User: Here are the target, an NAD(P)-binding domain-containing protein, and a 78-residue minibinder.

Target: MTVLVLGATGATGRLLVEQLLNRGHQVRVIVRSRDRLPEAVINHPDVTIVEASLLELSHEELGQHVTGCEGVACCLGHNLTFKGLFGHPMRLVTEATRRICQAIEQSKPEKRVKYVLMNTAGNQNRDLDETATFANRFVVGLLRWTLPPHVDNEQASDVLRQEIGKNNPSLSWAVVRPDSLVDRAETSAYDIHPSPTRDPIFNAGTTNRINVAHFMADLITNDAIWGKWVGQMPVIYSHEAK

Starting design: SFNPREQAQLDFFDTFLEAWVHMVKGYGDIDVEANRGEWAARLKEIMRAQAAKNGMNPDKFDDALDALIDKHLDKLAQ

Folding the sequences together gives this model.
Amino acid sequence: MTVLVLGATGATGRLLVEQLLNRGHQVRVIVRSRDRLPEAVINHPDVTIVEASLLELSHEELGQHVTGCEGVACCLGHNLTFKGLFGHPMRLVTEATRRICQAIEQSKPEKRVKYVLMNTAGNQNRDLDETATFANRFVVGLLRWTLPPHVDNEQASDVLRQEIGKNNPSLSWAVVRPDSLVDRAETSAYDIHPSPTRDPIFNAGTTNRINVAHFMADLITNDAIWGKWVGQMPVIYSHEAK
Amino acid sequence: SFNPREQAQLDFFDTFLEAWVHMVKGYGDIDVEANRGEWAARLKEIMRAQAAKNGMNPDKFDDALDALIDKHLDKLAQ
Repeated sequence: MTVLVLGATGATGRLLVEQLLNRGHQVRVIVRSRDRLPEAVINHPDVTIVEASLLELSHEELGQHVTGCEGVACCLGHNLTFKGLFGHPMRLVTEATRRICQAIEQSKPEKRVKYVLMNTAGNQNRDLDETATFANRFVVGLLRWTLPPHVDNEQASDVLRQEIGKNNPSLSWAVVRPDSLVDRAETSAYDIHPSPTRDPIFNAGTTNRINVAHFMADLITNDAIWGKWVGQMPVIYSHEAK
Repeated sequence: SFNPREQAQLDFFDTFLEAWVHMVKGYGDIDVEANRGEWAARLKEIMRAQAAKNGMNPDKFDDALDALIDKHLDKLAQ
């Protein structure tokens, strides 16, 4: 299958591209500069590189890039400098999600496209009652004023939950919610739950980035796993590294 | 010195800063040290505004907020 990966130069996105290629799939990436991709990816025969700024592409150009993709994975991060987070209070992930989903709808695919969004356990799934595991609402209120990525993550999942919904004829979606991210060299055992089993703010578990990539690849490439989690926002916890 | 209501406000800010650091770590490698003064100023601005909204004098908290912010921002350097 062909999978479009957004945020392919990021820490998780790079691992996802590798996982998909290792499974024998074709990967299309939209990156601002190909120089940030590993040489093995740039030269890989199953990789198509679109060198562009995602938000600057026309609607028609986006349509061309989603055509033929059976899956889309969004691993977009934010510009992690202070000025990038506050000087441009742009909803990057939300806007990318909305624009890609619209492009998919207009391409009129013969098979529903799988859209997987990387998010965070700190973003509550409002389709479920998660209030028992979430902390002080007043703390969350201040986080919104001091951490623009939190708002963007909330709004991006709201596009999928509220604007796309579960009955869209062109696409279906799942949201992956890692807890505290940790880097490890190899995949390991992990657990998947419909909702957090730990307070993601005050008693967070850990998630290895390579396991996030592994689970996102599983979702896209395995229909049984997709069927279990479609329309949901599963939380992933890695087992303790030993 | 802080009265009990003011101490409760500071305890809440300590809790908020712990949550903030945790969430920042979740978004990846934010280089807080490159812009530490700007991060500290934004956090302090919001916490001062909250104290004022709760009917307290935000100026009374300045030294305590500086100390709390530095304590928690140091956790990101680890």

How does the design sit on the target?

Model: Every structure and effect described here is computed, not measured. Two binder helices lie against a largely hydrophobic surface. On the first, Phe12 and Phe16 cover the target helix running from Phe138 to Thr146, and Trp20 hydrogen bonds to Thr146. The binder's Thr15, Ala19 and His22 meet the target loop from Pro200 to Phe202.

In the binder's connecting loop, Ile30 touches target Leu80. On the second helix, Trp39 and Arg42 lie against target Phe82 and Phe86. Throughout, residues numbered 80 or higher are the target's, and each step is compared with the parent, the best design so far.

User: What is your best estimate of how G28I with W39I affects binding?

Model: It weakens binding, by this estimate. In the parent, the loop residue Gly28 has no steady target contact, while Trp39 rests against target Phe82, Leu85 and Phe86. The variant cannot be placed reliably. Losing the large ring or the flexible glycine could be responsible, but the two are not separated here.

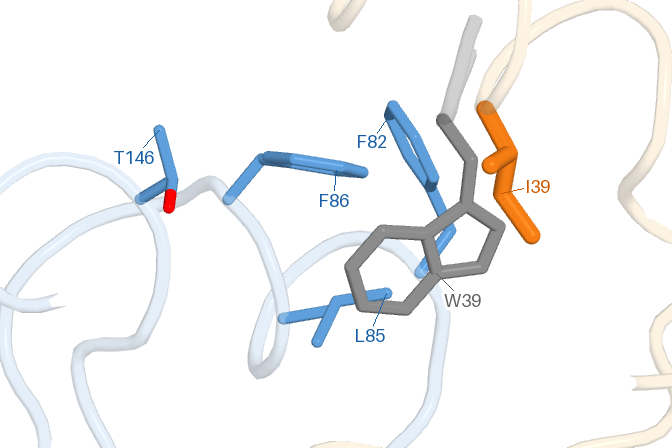
W39I beside target Phe82, Leu85 and Phe86, with the old side chain gray, the new one orange and target residues blue. Only one of the repeated predictions is pictured each time, with dashes for its possible hydrogen bonds; the text counts only contacts that most of the models share.

User: True or false: the H22K variant is predicted to bind less tightly than the parent.

Model: True, it is predicted to bind less tightly. His22 hydrogen bonds to the backbone of target Pro200 and leans on Ile201, whereas with lysine no dependable pose emerges. The starting arrangement may rely on that compact ring, which a long, charged chain imitates poorly.

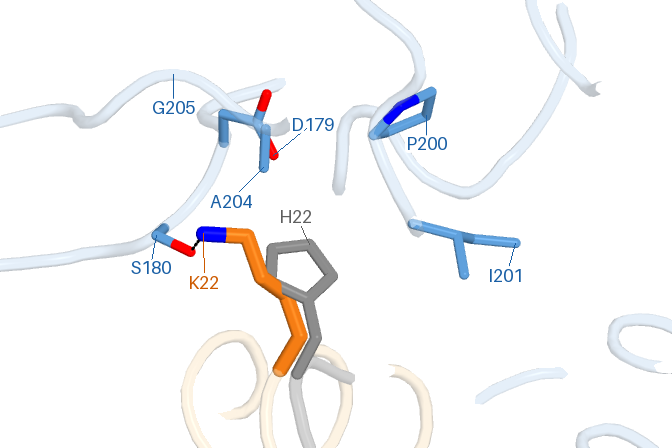
H22K with target Pro200, Ile201 and Ala204.

User: Would Y27F with N35D be worth keeping for binding?

Model: Not especially; predicted binding barely changes. Tyr27, on the first helix, touches target Pro149, and phenylalanine also reaches Leu147 and His150. On the second helix, Asp35 keeps asparagine's contact with target Phe82 and adds a hydrogen bond to its backbone. The extra contacts bring no clear benefit, so the parent stays.

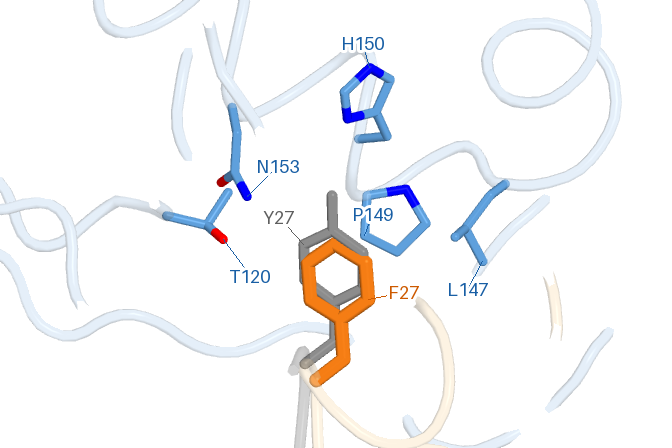
Y27F with target Leu147, Pro149 and His150.

User: Do you expect I30L to strengthen, weaken or preserve binding?

Model: It should preserve it, by this prediction. Ile30 sits against target Leu80, while leucine only grazes Leu80 and Leu85. Elsewhere, binder Tyr27 gains a hydrogen bond to target His150. These changes may offset each other or simply matter little, and the mutation is not kept.

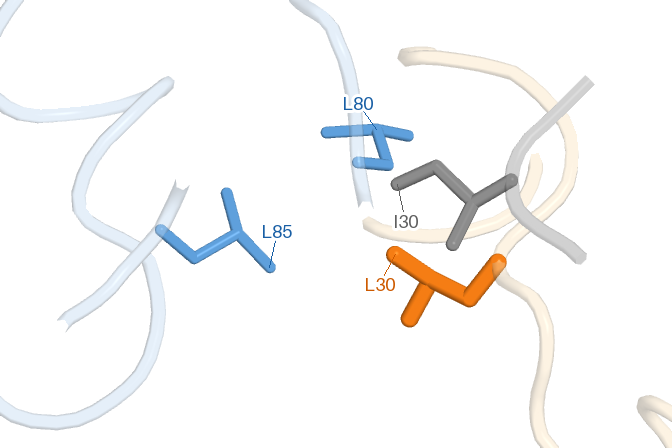
I30L with target Leu80 and Leu85.

User: True or false: H22K with W39L lowers predicted affinity.

Model: True, computed affinity falls. The parent's His22 holds target Pro200 and Ile201, and its Trp39 covers the patch around target Phe82, but the variant has no trustworthy placement. H22K already does this alone, so the decline cannot be pinned on Leu39.

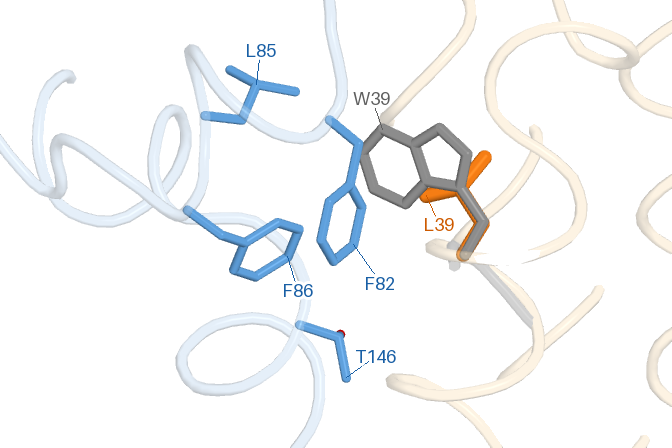
W39L, laid onto the parent's pose, with target Phe82, Leu85 and Phe86.

User: If F16V were adopted, would it be worth keeping?

Model: Yes, predicted binding improves greatly, and this becomes the parent. Phe16, on the first helix, lies against target Leu142, Leu143 and Thr146. Valine instead meets Phe138 and Val139, and the pose shifts. Binder Phe12 trades target Val139 and Leu142 for Phe134 and Ala135, Ala19 gains Val139, and Thr15 leaves Phe202. The likely explanation is that the bulky ring keeps the helix from settling into a better position.

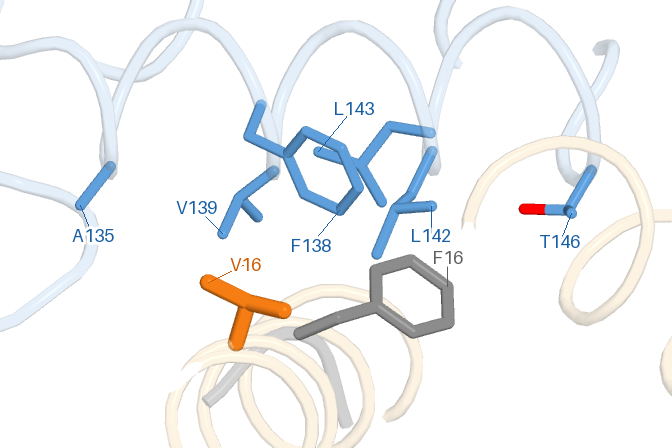
F16V with target Phe138, Val139, Leu142, Leu143 and Thr146.

User: What is your estimate for H22R with W39L?

Model: Binding is preserved, by this estimate, and the parent stays. In the shifted pose, His22 only brushes the target, while arginine hydrogen bonds to the backbone of Ile201. Leu39 keeps target Phe86 and Thr146 but gives up tryptophan's contact with Leu85 and its hydrogen bond to the Thr146 backbone. Binder Val24 gains target Leu147. Neither original ring appears essential in this pose.

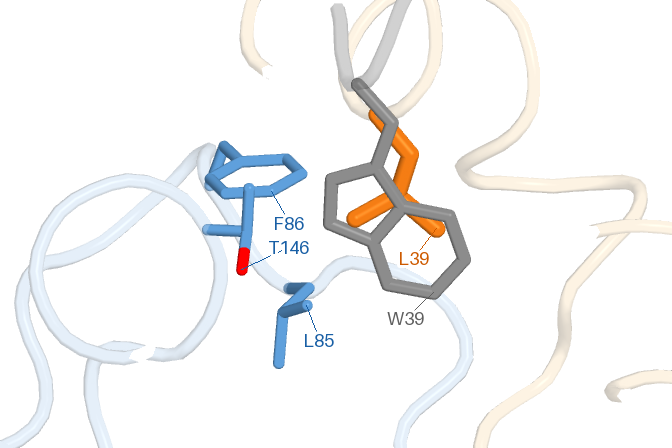
W39L with target Leu85, Phe86 and Thr146.

User: True or false: V16S with H22K is expected to bind less tightly than the parent.

Model: False; predicted binding is roughly equal, and neither mutation is kept. Ser16 retains target Phe138 but loses Val139, suggesting that small size matters more here than hydrophobicity. Lys22 merely skims target Ser180 and Ala204. Lysine is probably tolerated now because His22 has already lost its hydrogen bond in the shifted pose.

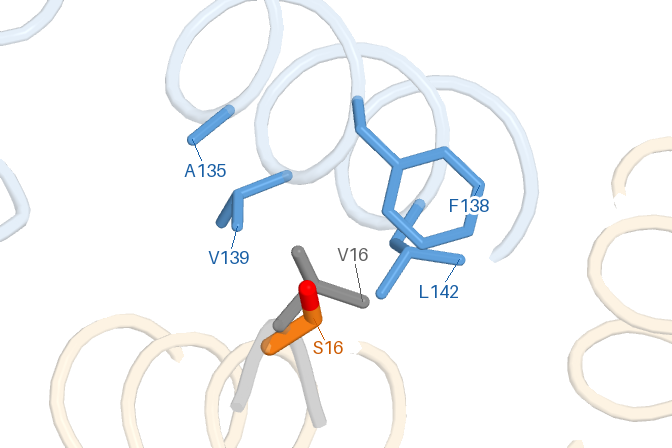
V16S with target Ala135, Phe138 and Val139.

User: Is F12Y worth adopting for binding?

Model: No, predicted binding declines sharply. Phe12 nestles against target Phe134, Ala135 and Phe138. Tyrosine keeps only Phe138 of these and hydrogen bonds to Asn136. Binder Ala19, Trp20 and Ala34 lose contacts with target Val139, Leu143 and Lys83 respectively, although Val24 and Arg42 gain others. The hydroxyl seems to draw the ring off its nonpolar seat, at a cost the new hydrogen bond does not repay.

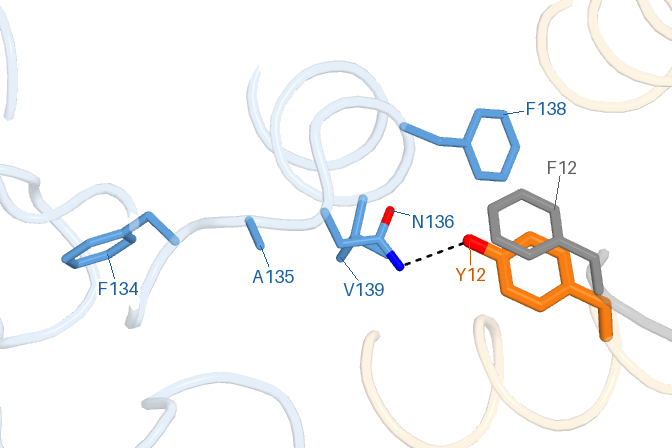
F12Y with target Phe134, Ala135, Asn136 and Phe138.

User: Would F12V with R42L strengthen, weaken or preserve binding?

Model: It weakens binding greatly, by this prediction. Val12 has no steady contact to replace those of the ring. Arg42 lies against target Phe86 and Trp145 and hydrogen bonds to the Trp145 backbone, whereas leucine touches only Thr146. Binder Val16 picks up target Leu142, but both helices lose contacts, so either mutation could account for the drop.

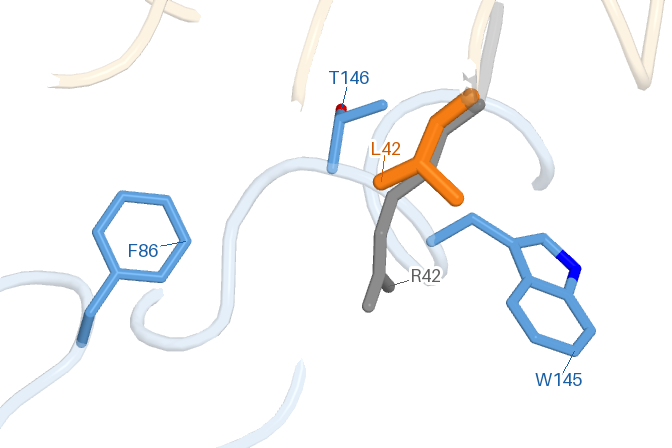
R42L with target Phe86, Trp145 and Thr146.

User: True or false: D29P with E38T is modelled as binding less tightly.

Model: False; it is predicted to bind more tightly and becomes the parent. In the loop, Asp29 makes backbone hydrogen bonds with target Leu80 and Phe82, while proline just grazes Leu80. On the second helix, Thr38 touches target Phe86 as glutamate does, and Met47 gains Phe138. Proline may stiffen the loop, but the contacts do not clearly explain the gain, and neither mutation can take sole credit.

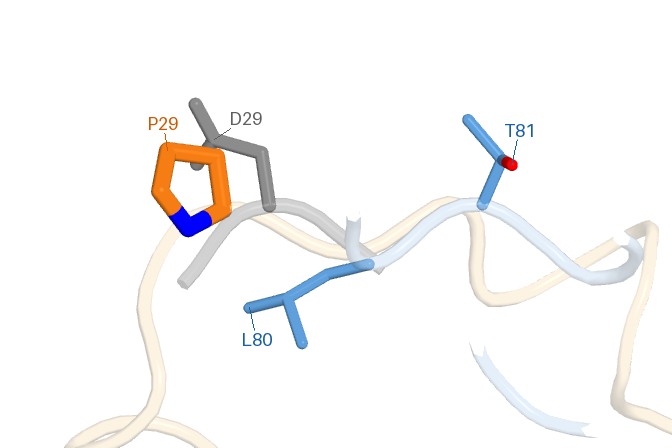
D29P with target Leu80 and Thr81.

User: What is your estimate for I30L on this parent?

Model: It preserves binding, by this estimate, and is not carried forward. Isoleucine and leucine both rest on target Leu80, so the branching of this loop side chain seems unimportant.

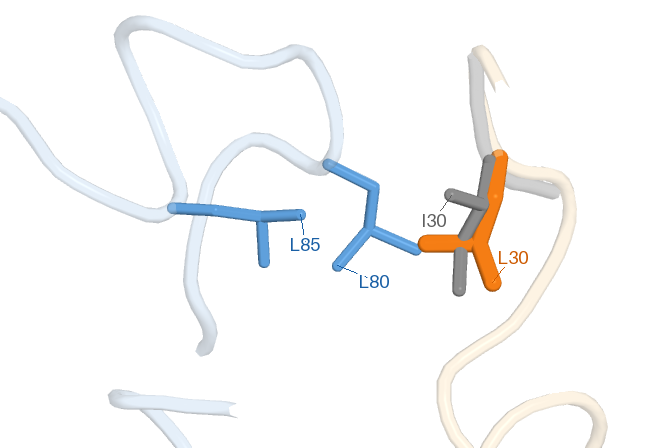
I30L beside target Leu80 and Leu85.

User: True or false: I30R loosens predicted binding.

Model: False; computed binding is about level, so Ile30 stays. Arginine also lies against target Leu80, perhaps using the hydrocarbon part of its side chain while its charge stays in water.

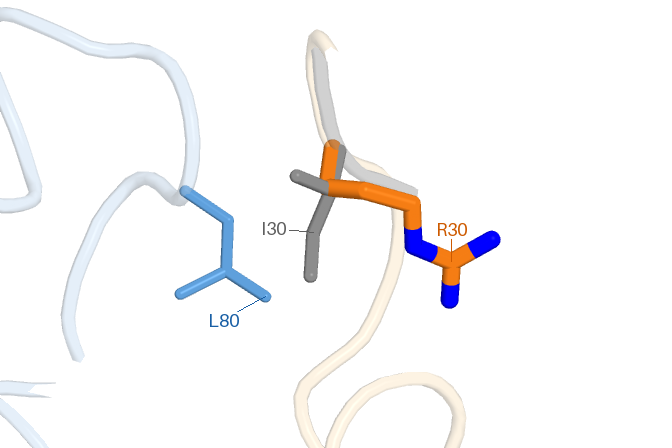
I30R with target Leu80.

User: Would F12I with M47K be worth keeping?

Model: No, predicted binding falls steeply. Ile12 loses the ring's hold on target Phe134, Ala135 and Phe138, while Lys47 still touches Phe138 as methionine does. That points toward position 12, in line with the earlier steps, though a cost from placing a charge beside Phe138 cannot be excluded.

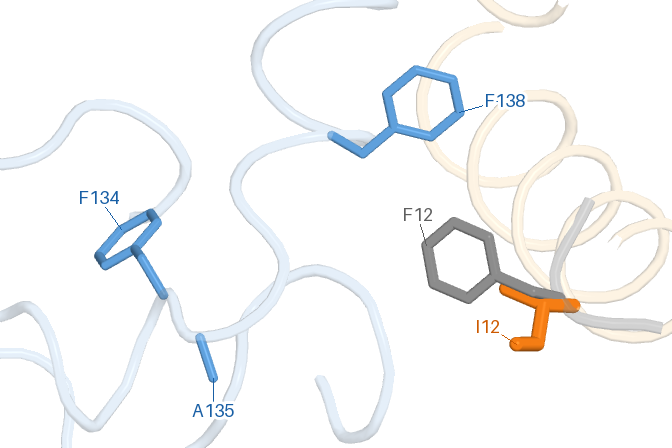
F12I with target Phe134, Ala135 and Phe138.

User: How do you expect W39L alone to affect binding?

Model: Binding is expected to hold steady, and the parent stays. Leucine keeps the contact with target Thr146 but loses tryptophan's hydrogen bond to its backbone. Binder Val24 gains target Leu147, and Met47 leaves Phe138. A smaller hydrophobic side chain appears sufficient in this pose.

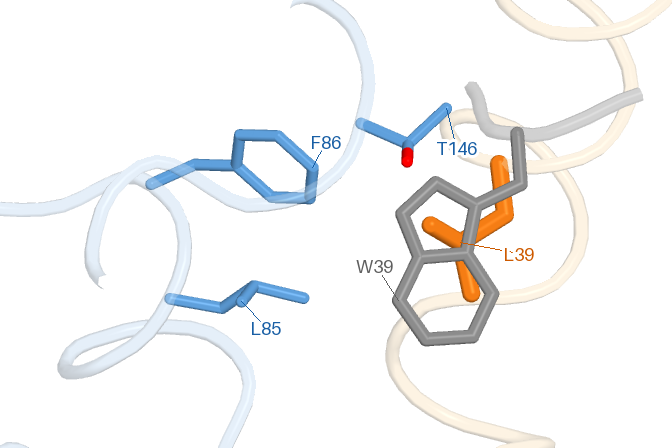
W39L beside target Leu85, Phe86 and Thr146.

User: True or false: N57D is predicted to bind less tightly than the parent.

Model: False; predicted binding is much the same, and the mutation is not kept. Neither asparagine nor aspartate at this loop position makes steady contact with the target, which probably explains why the added charge matters little.

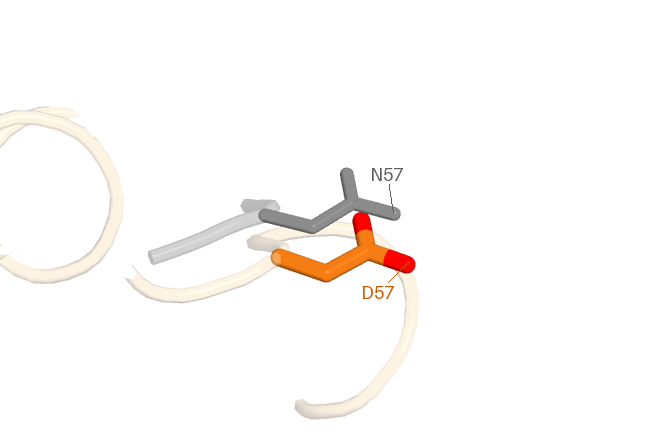
N57D, with no target residue close enough to be drawn.

User: Which design ranks best overall?

Model: The one carrying F16V, D29P and E38T. It has a confidently modelled interface and is predicted to bind far better than the start.

Final design: SFNPREQAQLDFFDTVLEAWVHMVKGYGPIDVEANRGTWAARLKEIMRAQAAKNGMNPDKFDDALDALIDKHLDKLAQ

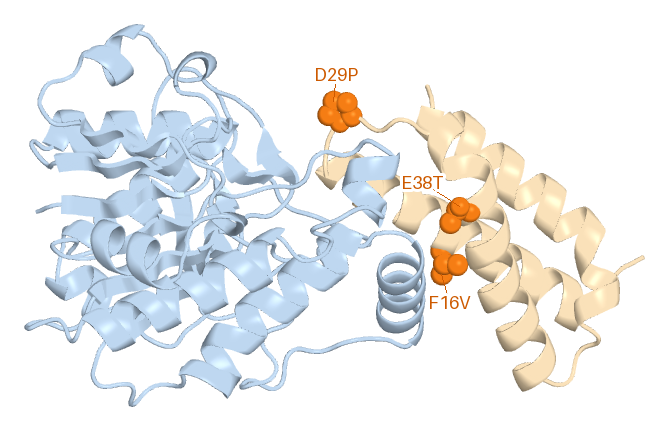
The whole final complex, with the target pale blue, the binder pale orange, and the side chains from F16V, D29P and E38T as orange spheres.

User: What does this target want from a binder?

Model: The predictions favor hydrophobic coverage of the target helix from Phe134 to Thr146. The clearest preferences are phenylalanine at binder position 12 and a small side chain, such as valine, at 16. Trp20, Met23, Leu43 and Ile46 extend that coverage, though no step tests them.

Around this core, binder Arg42 hydrogen bonds to the backbone of target Trp145, and an aromatic ring at 27 lies against Pro149. Pro29 and Thr38 are favored as a pair. Positions 30 and 57 accept the replacements tried, and once position 16 is small, 22 accepts lysine or arginine and 39 accepts leucine.

The predictions argue against a bulky ring at 16, a hydroxyl on the ring at 12 and, less certainly, an aliphatic side chain in that ring's place.